# Redesigning a Minibinder for a Planctomycetota Pyrophosphokinase

The target is 2-amino-4-hydroxy-6-hydroxymethyldihydropteridine pyrophosphokinase from Planctomycetota, possibly only one domain of it.

Target sequence: MSAEKTLNTKVEAHEFVAIALGSNMGDRMELLRRALRAIIDQGVLTDIRASKVYETIAVGERAGGHFLNAVVAGRCTLAPQDVLAACMRVEQSLGRNRAREGQGGPRTIDLDVLFYGRREVRESGLILPHPRMFTRVFVLQPLADIAGDLVLPTQKDSVHFLLASLDQRAVGTCVGMLDC

Starting binder sequence: SEVEELLRFVQTQPLSKEEIRERHREVIRKLSAVRFGDRESFGLSPEEARLYRRIPDVLIKKWKALQ

Structure prediction before any mutation:
């Protein structure tokens, strides 16, 4: 029928991709910065936007920080599974696997892929948008810094509105900026 | 202007949760269309567009107040 032409290839094969960063042990801020640098150095994301860094305050009488959380996002030309593989390499290079003695070991850094453009991805070991991100203040708060008006697949409301709909007592305290 | 009247309306009038959510969705959808560079789909001046971008924040503030 329409045997006209192959589409021009001027559409770049890139997507806007976001990765959540978390650390609850060691020099947490430095670990987040090294993770961002590794993401850059491995070419996972370019044209990067980085959120503020937030700390969840312990409930009750305990004082001090628990996790530091941030989100980075940018242009990505890797396939979804290659993004996941890169995140796992960054985690490993920063000591995650070596800290997992007996599986209950502490974690120095966690990287989670949050979304991959407007695509719904359902592959082995990878579901995007991340199925638990929409109920996690520690994800939505930093994501709102850099993409608050974004409406992700499966959602009708923006990131900022979803955050506003969650329990505001879980909102973290800004403790700095995430930059290299 | 109509944008100024809308902004004043959402700032000053009591809105139900359903109205807040529906209006927020509408404004966000229209702002996403502007992101594609078609500003004339609104018919707004640059100044009116800047005011229009304030409406989501007002709606979210009202939403939080009803929680």
């Amino acid at each position: 029928m329409s045997a006209e032409k192959t589409l021009n290839t001027k559409v770049e094969a890139h997507e806007f991709v976001a990765i959540a960063l978390g650390s609850n042990m060691g020099d947490r801020m430095e670990l987040l910065r090294r993770a961002l640098r590794a993401i850059i150095d491995q070419g996972v994301l370019t044209d990067i936007r980085a959120s503020k860094v937030y700390e969840t305050i312990a409930v009750g009488e305990r004082a001090g920080g628990h996790f530091l959380n941030a989100v980075v996002a940018g242009r990505c030309t890797l396939a979804p599974q290659d993004v996941l593989a890169a995140c796992m390499r960054v985690e490993q290079s920063l000591g995650r696997n070596r800290a997992r003695e007996g599986q209950g070991g502490p974690r120095t850094i966690d990287l989670d892929v949050l979304f991959y453009g407007r695509r719904e991805v359902r592959e082995s070991g990878l579901i995007l948008p991340h199925p638990r991100m929409f109920t996690r203040v520690f994800v939505l708060q930093p994501l709102a810094d850099i993409a608050g008006d974004l409406v992700l697949p499966t959602q009708k409301d923006s990131v900022h509105f979803l955050l506003a709909s969650l329990d505001q007592r879980a909102v973290g305290t800004c403790v700095g900026m995430l930059d290299c | 202007s109509e944008v100024e009247e809308l902004l004043r309306f959402v700032q000053t009038q009591p809105l139900s949760k359903e109205e807040i959510r529906e209006r927020h969705r509408e404004v966000i959808r229209k702002l996403s269309a502007v992101r594609f560079g078609d500003r004339e789909s609104f018919g707004l001046s640059p100044e009116e567009a800047r005011l229009y971008r304030r409406i989501p924040d007002v709606l979210i503030k009202k939403w939080k107040a009803l929680q």

Every structure and effect described here was computed by a prediction model, not measured, and real binding may differ.

## His24 to Met with Arg25 to Lys

Both replacements fell on the binder's second helix. In the starting design, the first incumbent, His24 lay against the target's Phe161, while Arg25 packed on Lys156 and formed a salt bridge with Asp157.

It would seem that this pair left predicted affinity for the target far lower, so the starting design stayed the incumbent. Neither new side chain was placed with confidence, so the contacts explain little. Lys25 kept the positive charge but Met24 lost the imidazole's polarity, which may have mattered; the pair cannot be separated here.

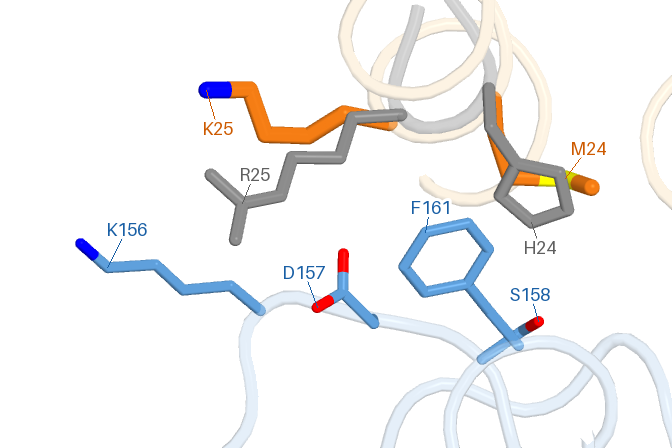
Close-up of Arg25 to Lys and His24 to Met near the target's Lys156, Asp157, Ser158 and Phe161, with old side chains gray, new ones orange and target residues blue. Here and below, any dashes link polar atoms that lie close in one sampled model; some don't hold up in repeat predictions, and the text doesn't count them.

## His24 to Leu with Ile28 to Arg

This variant again replaced His24, the neighbor of the target's Phe161. It also changed Ile28, one turn further along the same helix, which packed on the target's Asp149.

Should both replacements be made, recognition of the target was predicted to deteriorate severely, and the incumbent was kept. The model gave no reliable placement for Leu24 or Arg28. Opposite charges attract, so Arg28 might have been expected to suit Asp149, but any such benefit did not rescue the pair.

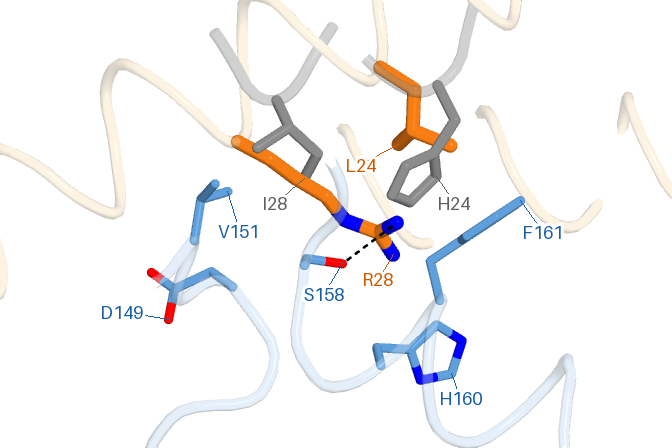
Close-up of Ile28 to Arg and His24 to Leu, with the target's Asp149, Val151, Ser158, His160 and Phe161.

## Arg25 to Glu with Ile28 to Tyr

Here Arg25, the salt-bridge partner of the target's Asp157, became acidic, and Ile28, resting on Asp149, became a large aromatic residue.

When you put this pair into the binder, predicted affinity for the target fell sharply, and the starting design remained the incumbent. The new side chains had no dependable position. A likely contributor is charge: Glu25 would repel Asp157 where Arg25 had attracted it. The share owed to Tyr28 is unknown.

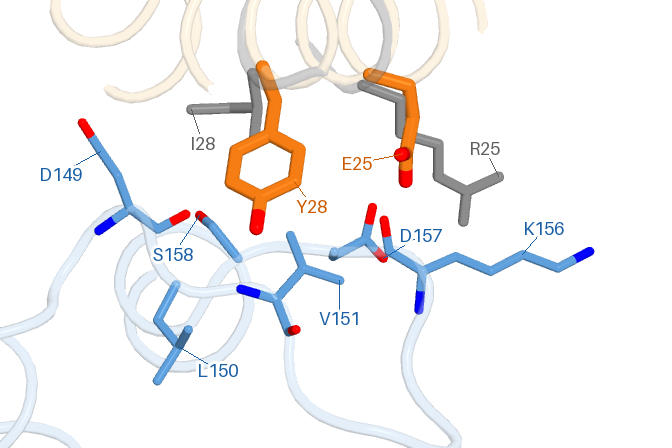
Close-up of Arg25 to Glu and Ile28 to Tyr, the variant laid onto the earlier design's pose, with the target's Asp149, Leu150, Val151, Lys156, Asp157 and Ser158.

## Arg35 to Phe with Pro56 to Ala

Arg35 sat near the end of the second helix and Pro56 on the third. Neither had a steady contact with the target.

In silico, the two replacements together should raise affinity for the target, by a clear margin, so this variant became the incumbent. Phe35 now packed on the target's Phe16, Arg49, Ala147, Asp149 and Leu150, while Ala56 still touched nothing there. Elsewhere, His24 gained a hydrogen bond to Ser158 and Ile28 reached Val151, though Ile60 let go of Phe161. The large nonpolar ring probably suited this partly greasy surface, but Pro56 to Ala was never tested alone and may have contributed.

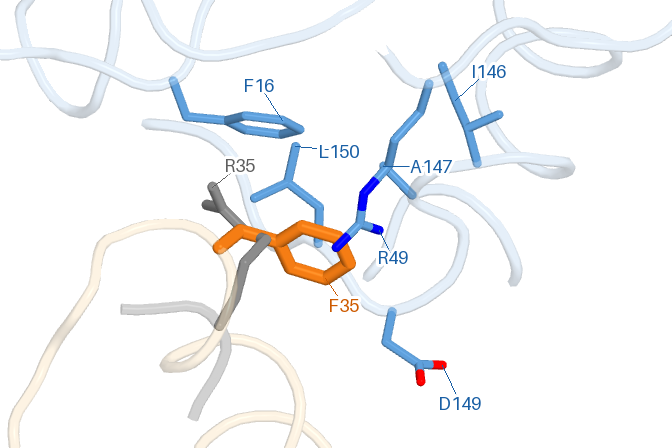
Close-up of Arg35 to Phe, the old binder laid onto the new pose, with the target's Phe16, Arg49, Ile146, Ala147, Asp149 and Leu150.

## Arg25 to Val

With Phe35 and Ala56 in place, Arg25 was replaced alone. It still paired with the target's Asp157 and packed on Lys156, despite the like charge of that lysine.

It would seem that Arg25 to Val left predicted affinity for the target far lower, and the incumbent stood. Val25 made only slight contact with Lys156. An uncharged side chain cannot form the salt bridge to Asp157, which is the probable cause.

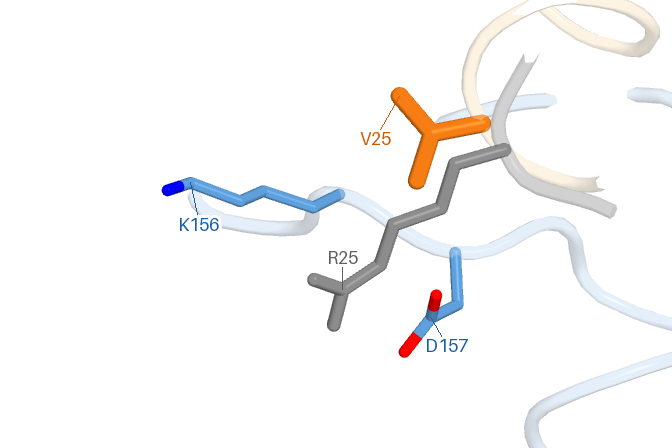
Close-up of Arg25 to Val, with the target's Lys156 and Asp157.

## Phe35 to Leu

This replacement kept position 35 nonpolar but removed the ring that touched the target's Phe16, Arg49, Ala147, Asp149 and Leu150.

Should Phe35 become Leu, recognition of the target was predicted to deteriorate, plainly though not drastically, so Phe35 was retained. Leu35 held on to Ala147, Asp149 and Leu150 but lost Phe16 and Arg49. The smaller, non-aromatic side chain probably covered too little of the surface.

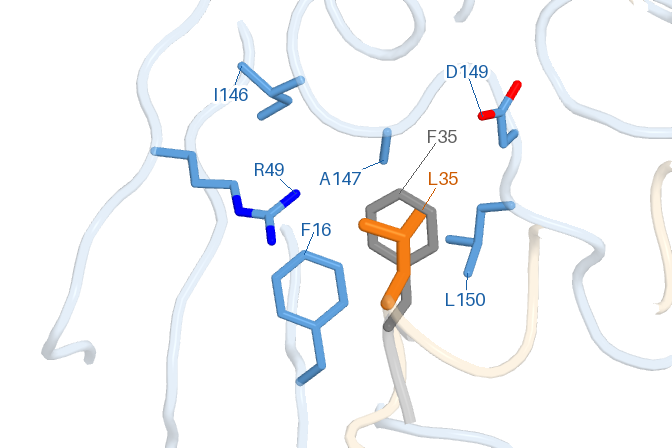
Close-up of Phe35 to Leu, with the target's Phe16, Arg49, Ile146, Ala147, Asp149 and Leu150.

## Lys17 to Ala

Lys17, at the start of the second helix, had no steady contact with the target. Its replacement removed a long, charged side chain.

When you put Ala17 into the binder, predicted affinity for the target held about level, and the incumbent was unchanged. Ala17 made no steady contact either, so the likely reason is simply that this position lay outside the interface.

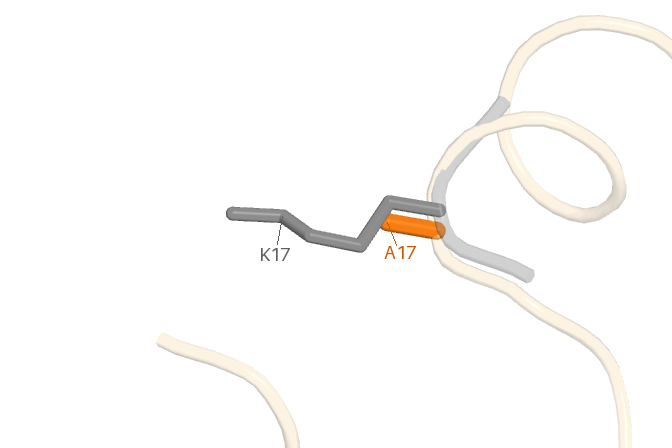
Close-up of Lys17 to Ala, where no target residue is close enough to be drawn.

## His24 to Leu

Now His24 to Leu was tried by itself. In the incumbent, His24 packed on the target's Ser158 and Phe161 and hydrogen-bonded to Ser158.

In silico, this replacement should lower affinity for the target by a large margin, so His24 stayed. Leu24 kept Phe161 but lost Ser158, and the binder's Trp63 also lost its packing on Ala164 and its hydrogen bond to Ser165. Leucine's side chain cannot hydrogen-bond, so lost polarity is a plausible cause.

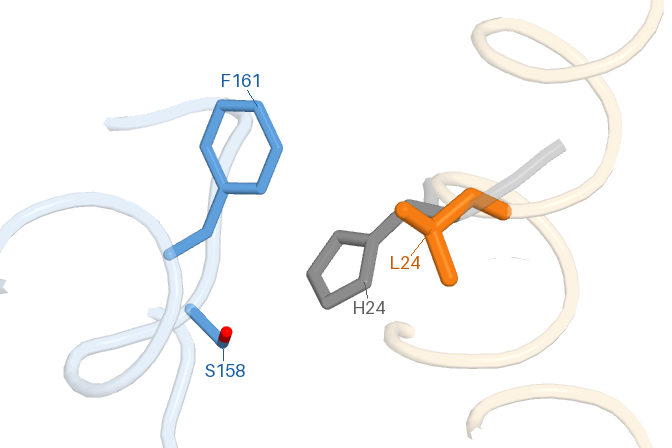
Close-up of His24 to Leu, with the target's Ser158 and Phe161.

## Ile28 to His

Ile28 packed on the target's Asp149, Val151 and Ser158. This variant put a polar, aromatic ring in its place.

It would seem that Ile28 to His left predicted affinity for the target lower, and Ile28 was kept. Yet His28 gained a hydrogen bond to Asp149 and still packed on Asp149 and Ser158, losing only Val151. Nearby, Ile20 picked up Phe161, and His24 hydrogen-bonded to the backbone of Ser158. These contacts do not explain the decline.

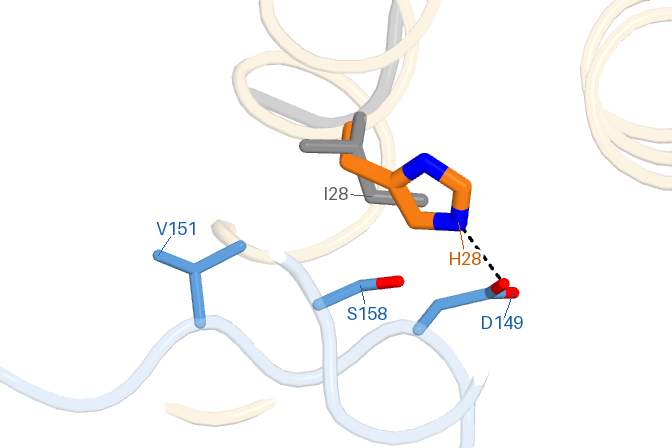
Close-up of Ile28 to His, with the target's Asp149, Val151 and Ser158.

## Ile60 to Glu

Ile60, on the third helix, packed on the target's His160. The replacement exchanged a nonpolar side chain for an acidic one.

Should Ile60 become Glu, recognition of the target was predicted to deteriorate severely, so the incumbent remained. Glu60 lost His160 and came near Asp149, which carries the same charge, and the binder's Lys64 lost its packing on Ala164. Repulsion between the two acids is a likely part of the problem.

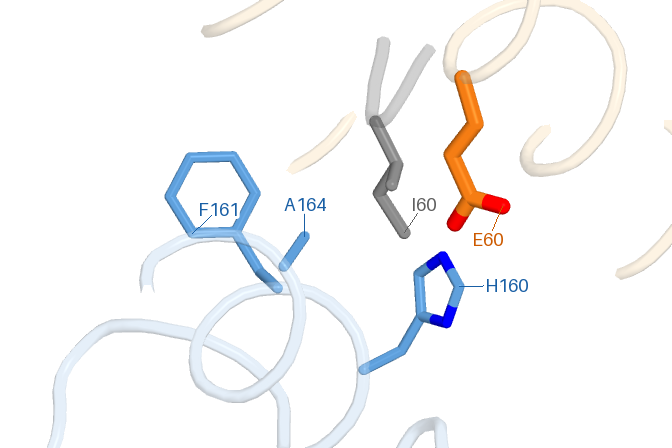
Close-up of Ile60 to Glu, with the target's His160, Phe161 and Ala164.

## His24 to Trp

This replacement kept an aromatic side chain at position 24 but made it much larger. His24 still packed on the target's Ser158 and Phe161, with a hydrogen bond to Ser158.

When you put Trp24 into the binder, predicted affinity for the target fell sharply, and His24 was kept once more. The model could not settle on a position for Trp24, so there were no contacts to interpret. Its bulk may not have fit.

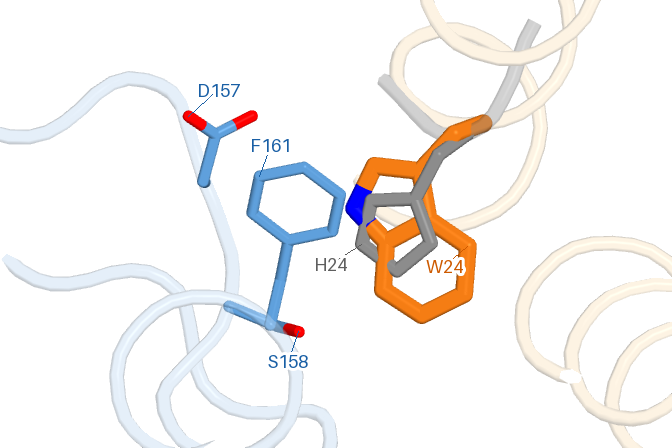
Close-up of His24 to Trp, with the target's Asp157, Ser158 and Phe161.

## Phe35 to Val with Gln67 to Leu

Phe35 covered the target's Phe16, Arg49, Ala147, Asp149 and Leu150. Gln67, in the loop at the binder's end, made only glancing contact with Ala164.

In silico, the pair should lower affinity for the target, so neither replacement was carried forward. Val35 kept only Phe16 and Leu150, while Leu67 gained packing on Ser165. The shrinkage at position 35 is a reasonable suspect, in line with the loss predicted for Leu35, but this variant does not isolate it.

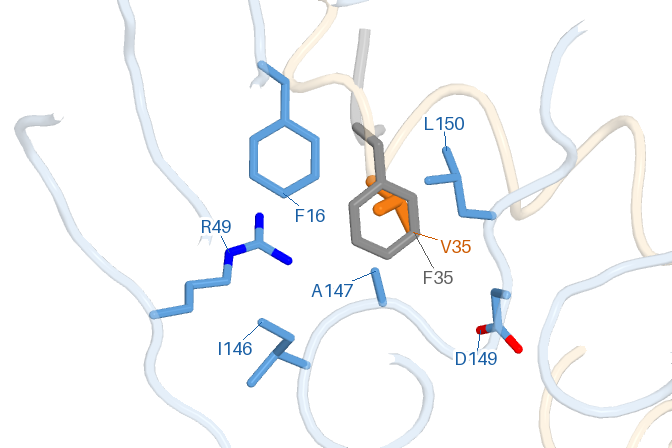
Close-up of Phe35 to Val, with the target's Phe16, Arg49, Ile146, Ala147, Asp149 and Leu150.

## Ile28 to Ser

Ile28, still packed on the target's Asp149, Val151 and Ser158, was replaced by a small polar residue.

It would seem that Ile28 to Ser left predicted affinity for the target clearly higher, and this variant became the incumbent, joining Phe35 and Ala56. The contacts do not explain why: Ser28 only grazed the same three residues, and His24 lost both its packing on Ser158 and its hydrogen bond there. That hydrogen bond therefore cannot be the whole reason His24 mattered.

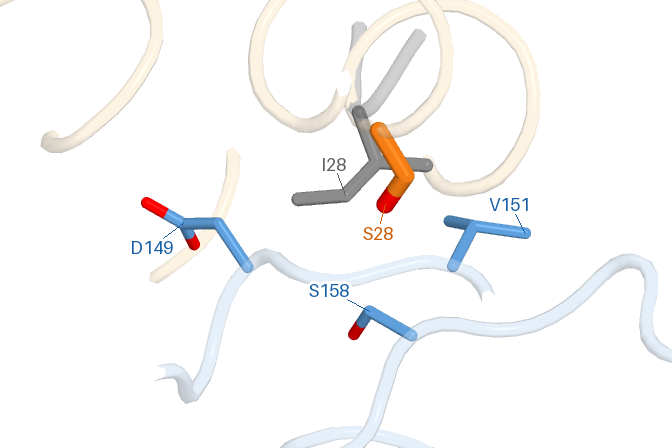
Close-up of Ile28 to Ser, with the target's Asp149, Val151 and Ser158.

## Lys61 to Glu

Lys61, on the third helix, had no steady contact with the target. The replacement reversed its charge.

Should Lys61 become Glu, recognition of the target was predicted to continue essentially unaltered, and the incumbent was kept. Glu61 made no steady contact either, so its charge was probably too remote to count.

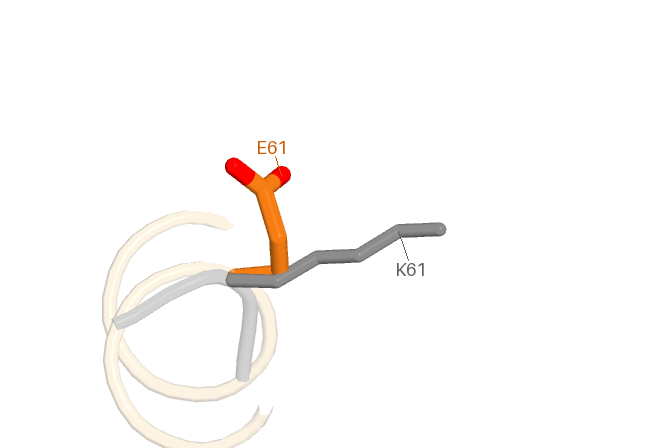
Close-up of Lys61 to Glu, where no target residue is close enough to be drawn.

## Leu31 to Ile

Leu31, on the second helix, packed on the target's Asp149. Isoleucine has the same size and polarity but branches closer to the backbone.

When you put Ile31 into the binder, predicted affinity for the target fell, so Leu31 stayed. Ile31 still packed on Asp149, so the listed contact does not account for the loss; the altered shape may.

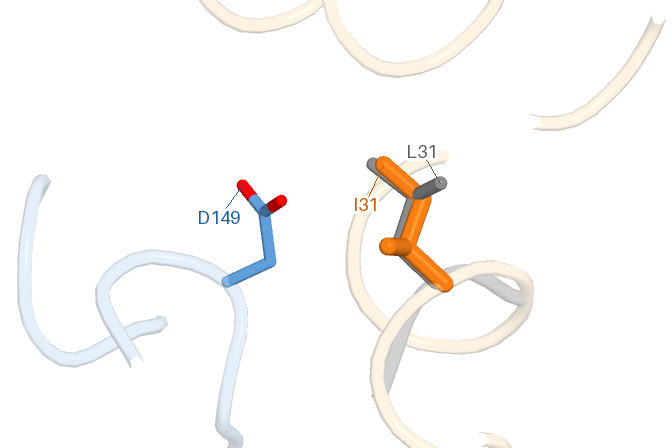
Close-up of Leu31 to Ile, with the target's Asp149.

## Arg53 to Lys

Arg53, on the third helix, packed on the target's Asp149 and formed a salt bridge with it. The replacement kept the positive charge.

In silico, Arg53 to Lys should not noticeably alter affinity for the target, and Arg53 was retained. Lys53 preserved both the packing and the salt bridge, presumably because either basic residue can pair with the acid.

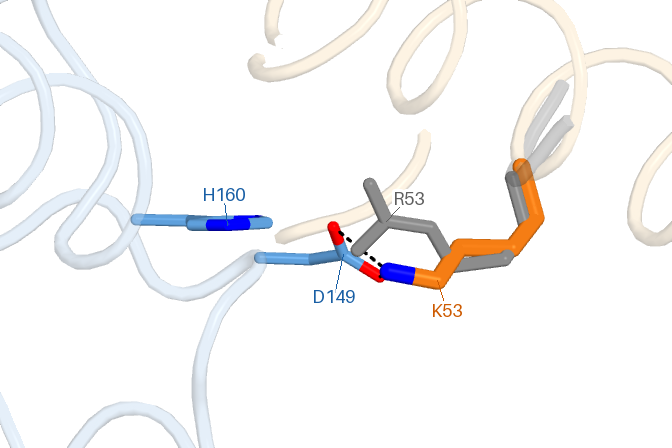
Close-up of Arg53 to Lys, with the target's Asp149 and His160.

## The final design

The best design overall carried Arg35 to Phe, Pro56 to Ala and Ile28 to Ser. Its affinity was predicted to be far higher than that of the starting design, with a confidently modelled interface.

Final binder sequence: SEVEELLRFVQTQPLSKEEIRERHREVSRKLSAVFFGDRESFGLSPEEARLYRRIADVLIKKWKALQ

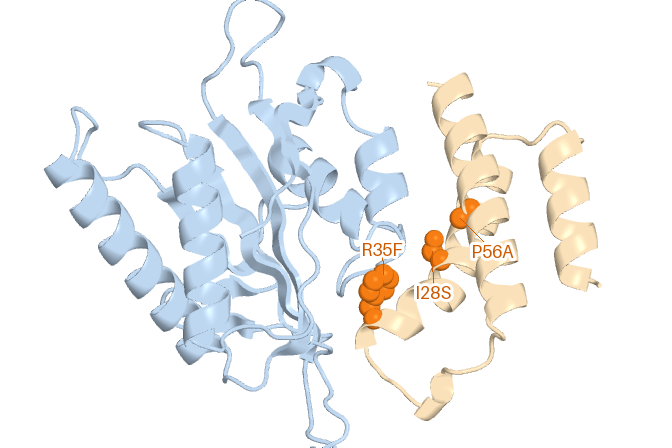
The whole final complex, with the target pale blue, the binder pale orange and the side chains that differ from the start shown as orange spheres.

## What this target wants from a binder

The predictions favor a basic residue at position 25 to pair with the target's Asp157. Arginine is the safe choice: valine was predicted to be much worse, while lysine and glutamate were tried only alongside other replacements. Position 53 also favors a positive charge, facing Asp149, and there arginine and lysine looked interchangeable.

Position 35 favors a large aromatic side chain over the patch formed by Phe16, Arg49, Ala147, Asp149 and Leu150. Leucine was predicted to be weaker, as was valine in a paired variant.

Position 24 favors histidine beside Phe161; leucine and tryptophan each carried a large predicted penalty. Position 28 favors small, polar serine over isoleucine or histidine, a reminder that more contacts need not mean a better prediction. Position 31 favors leucine over isoleucine, and position 60 favors a nonpolar residue near His160, not an acid.

Phe36, packed on Gly117, Arg118 and Leu150, and Trp63, packed on Phe161 and Ala164 and hydrogen-bonded to Ser165, also belong to the modelled interface, but neither was varied. Positions 17 and 61, away from the target, appear free to change.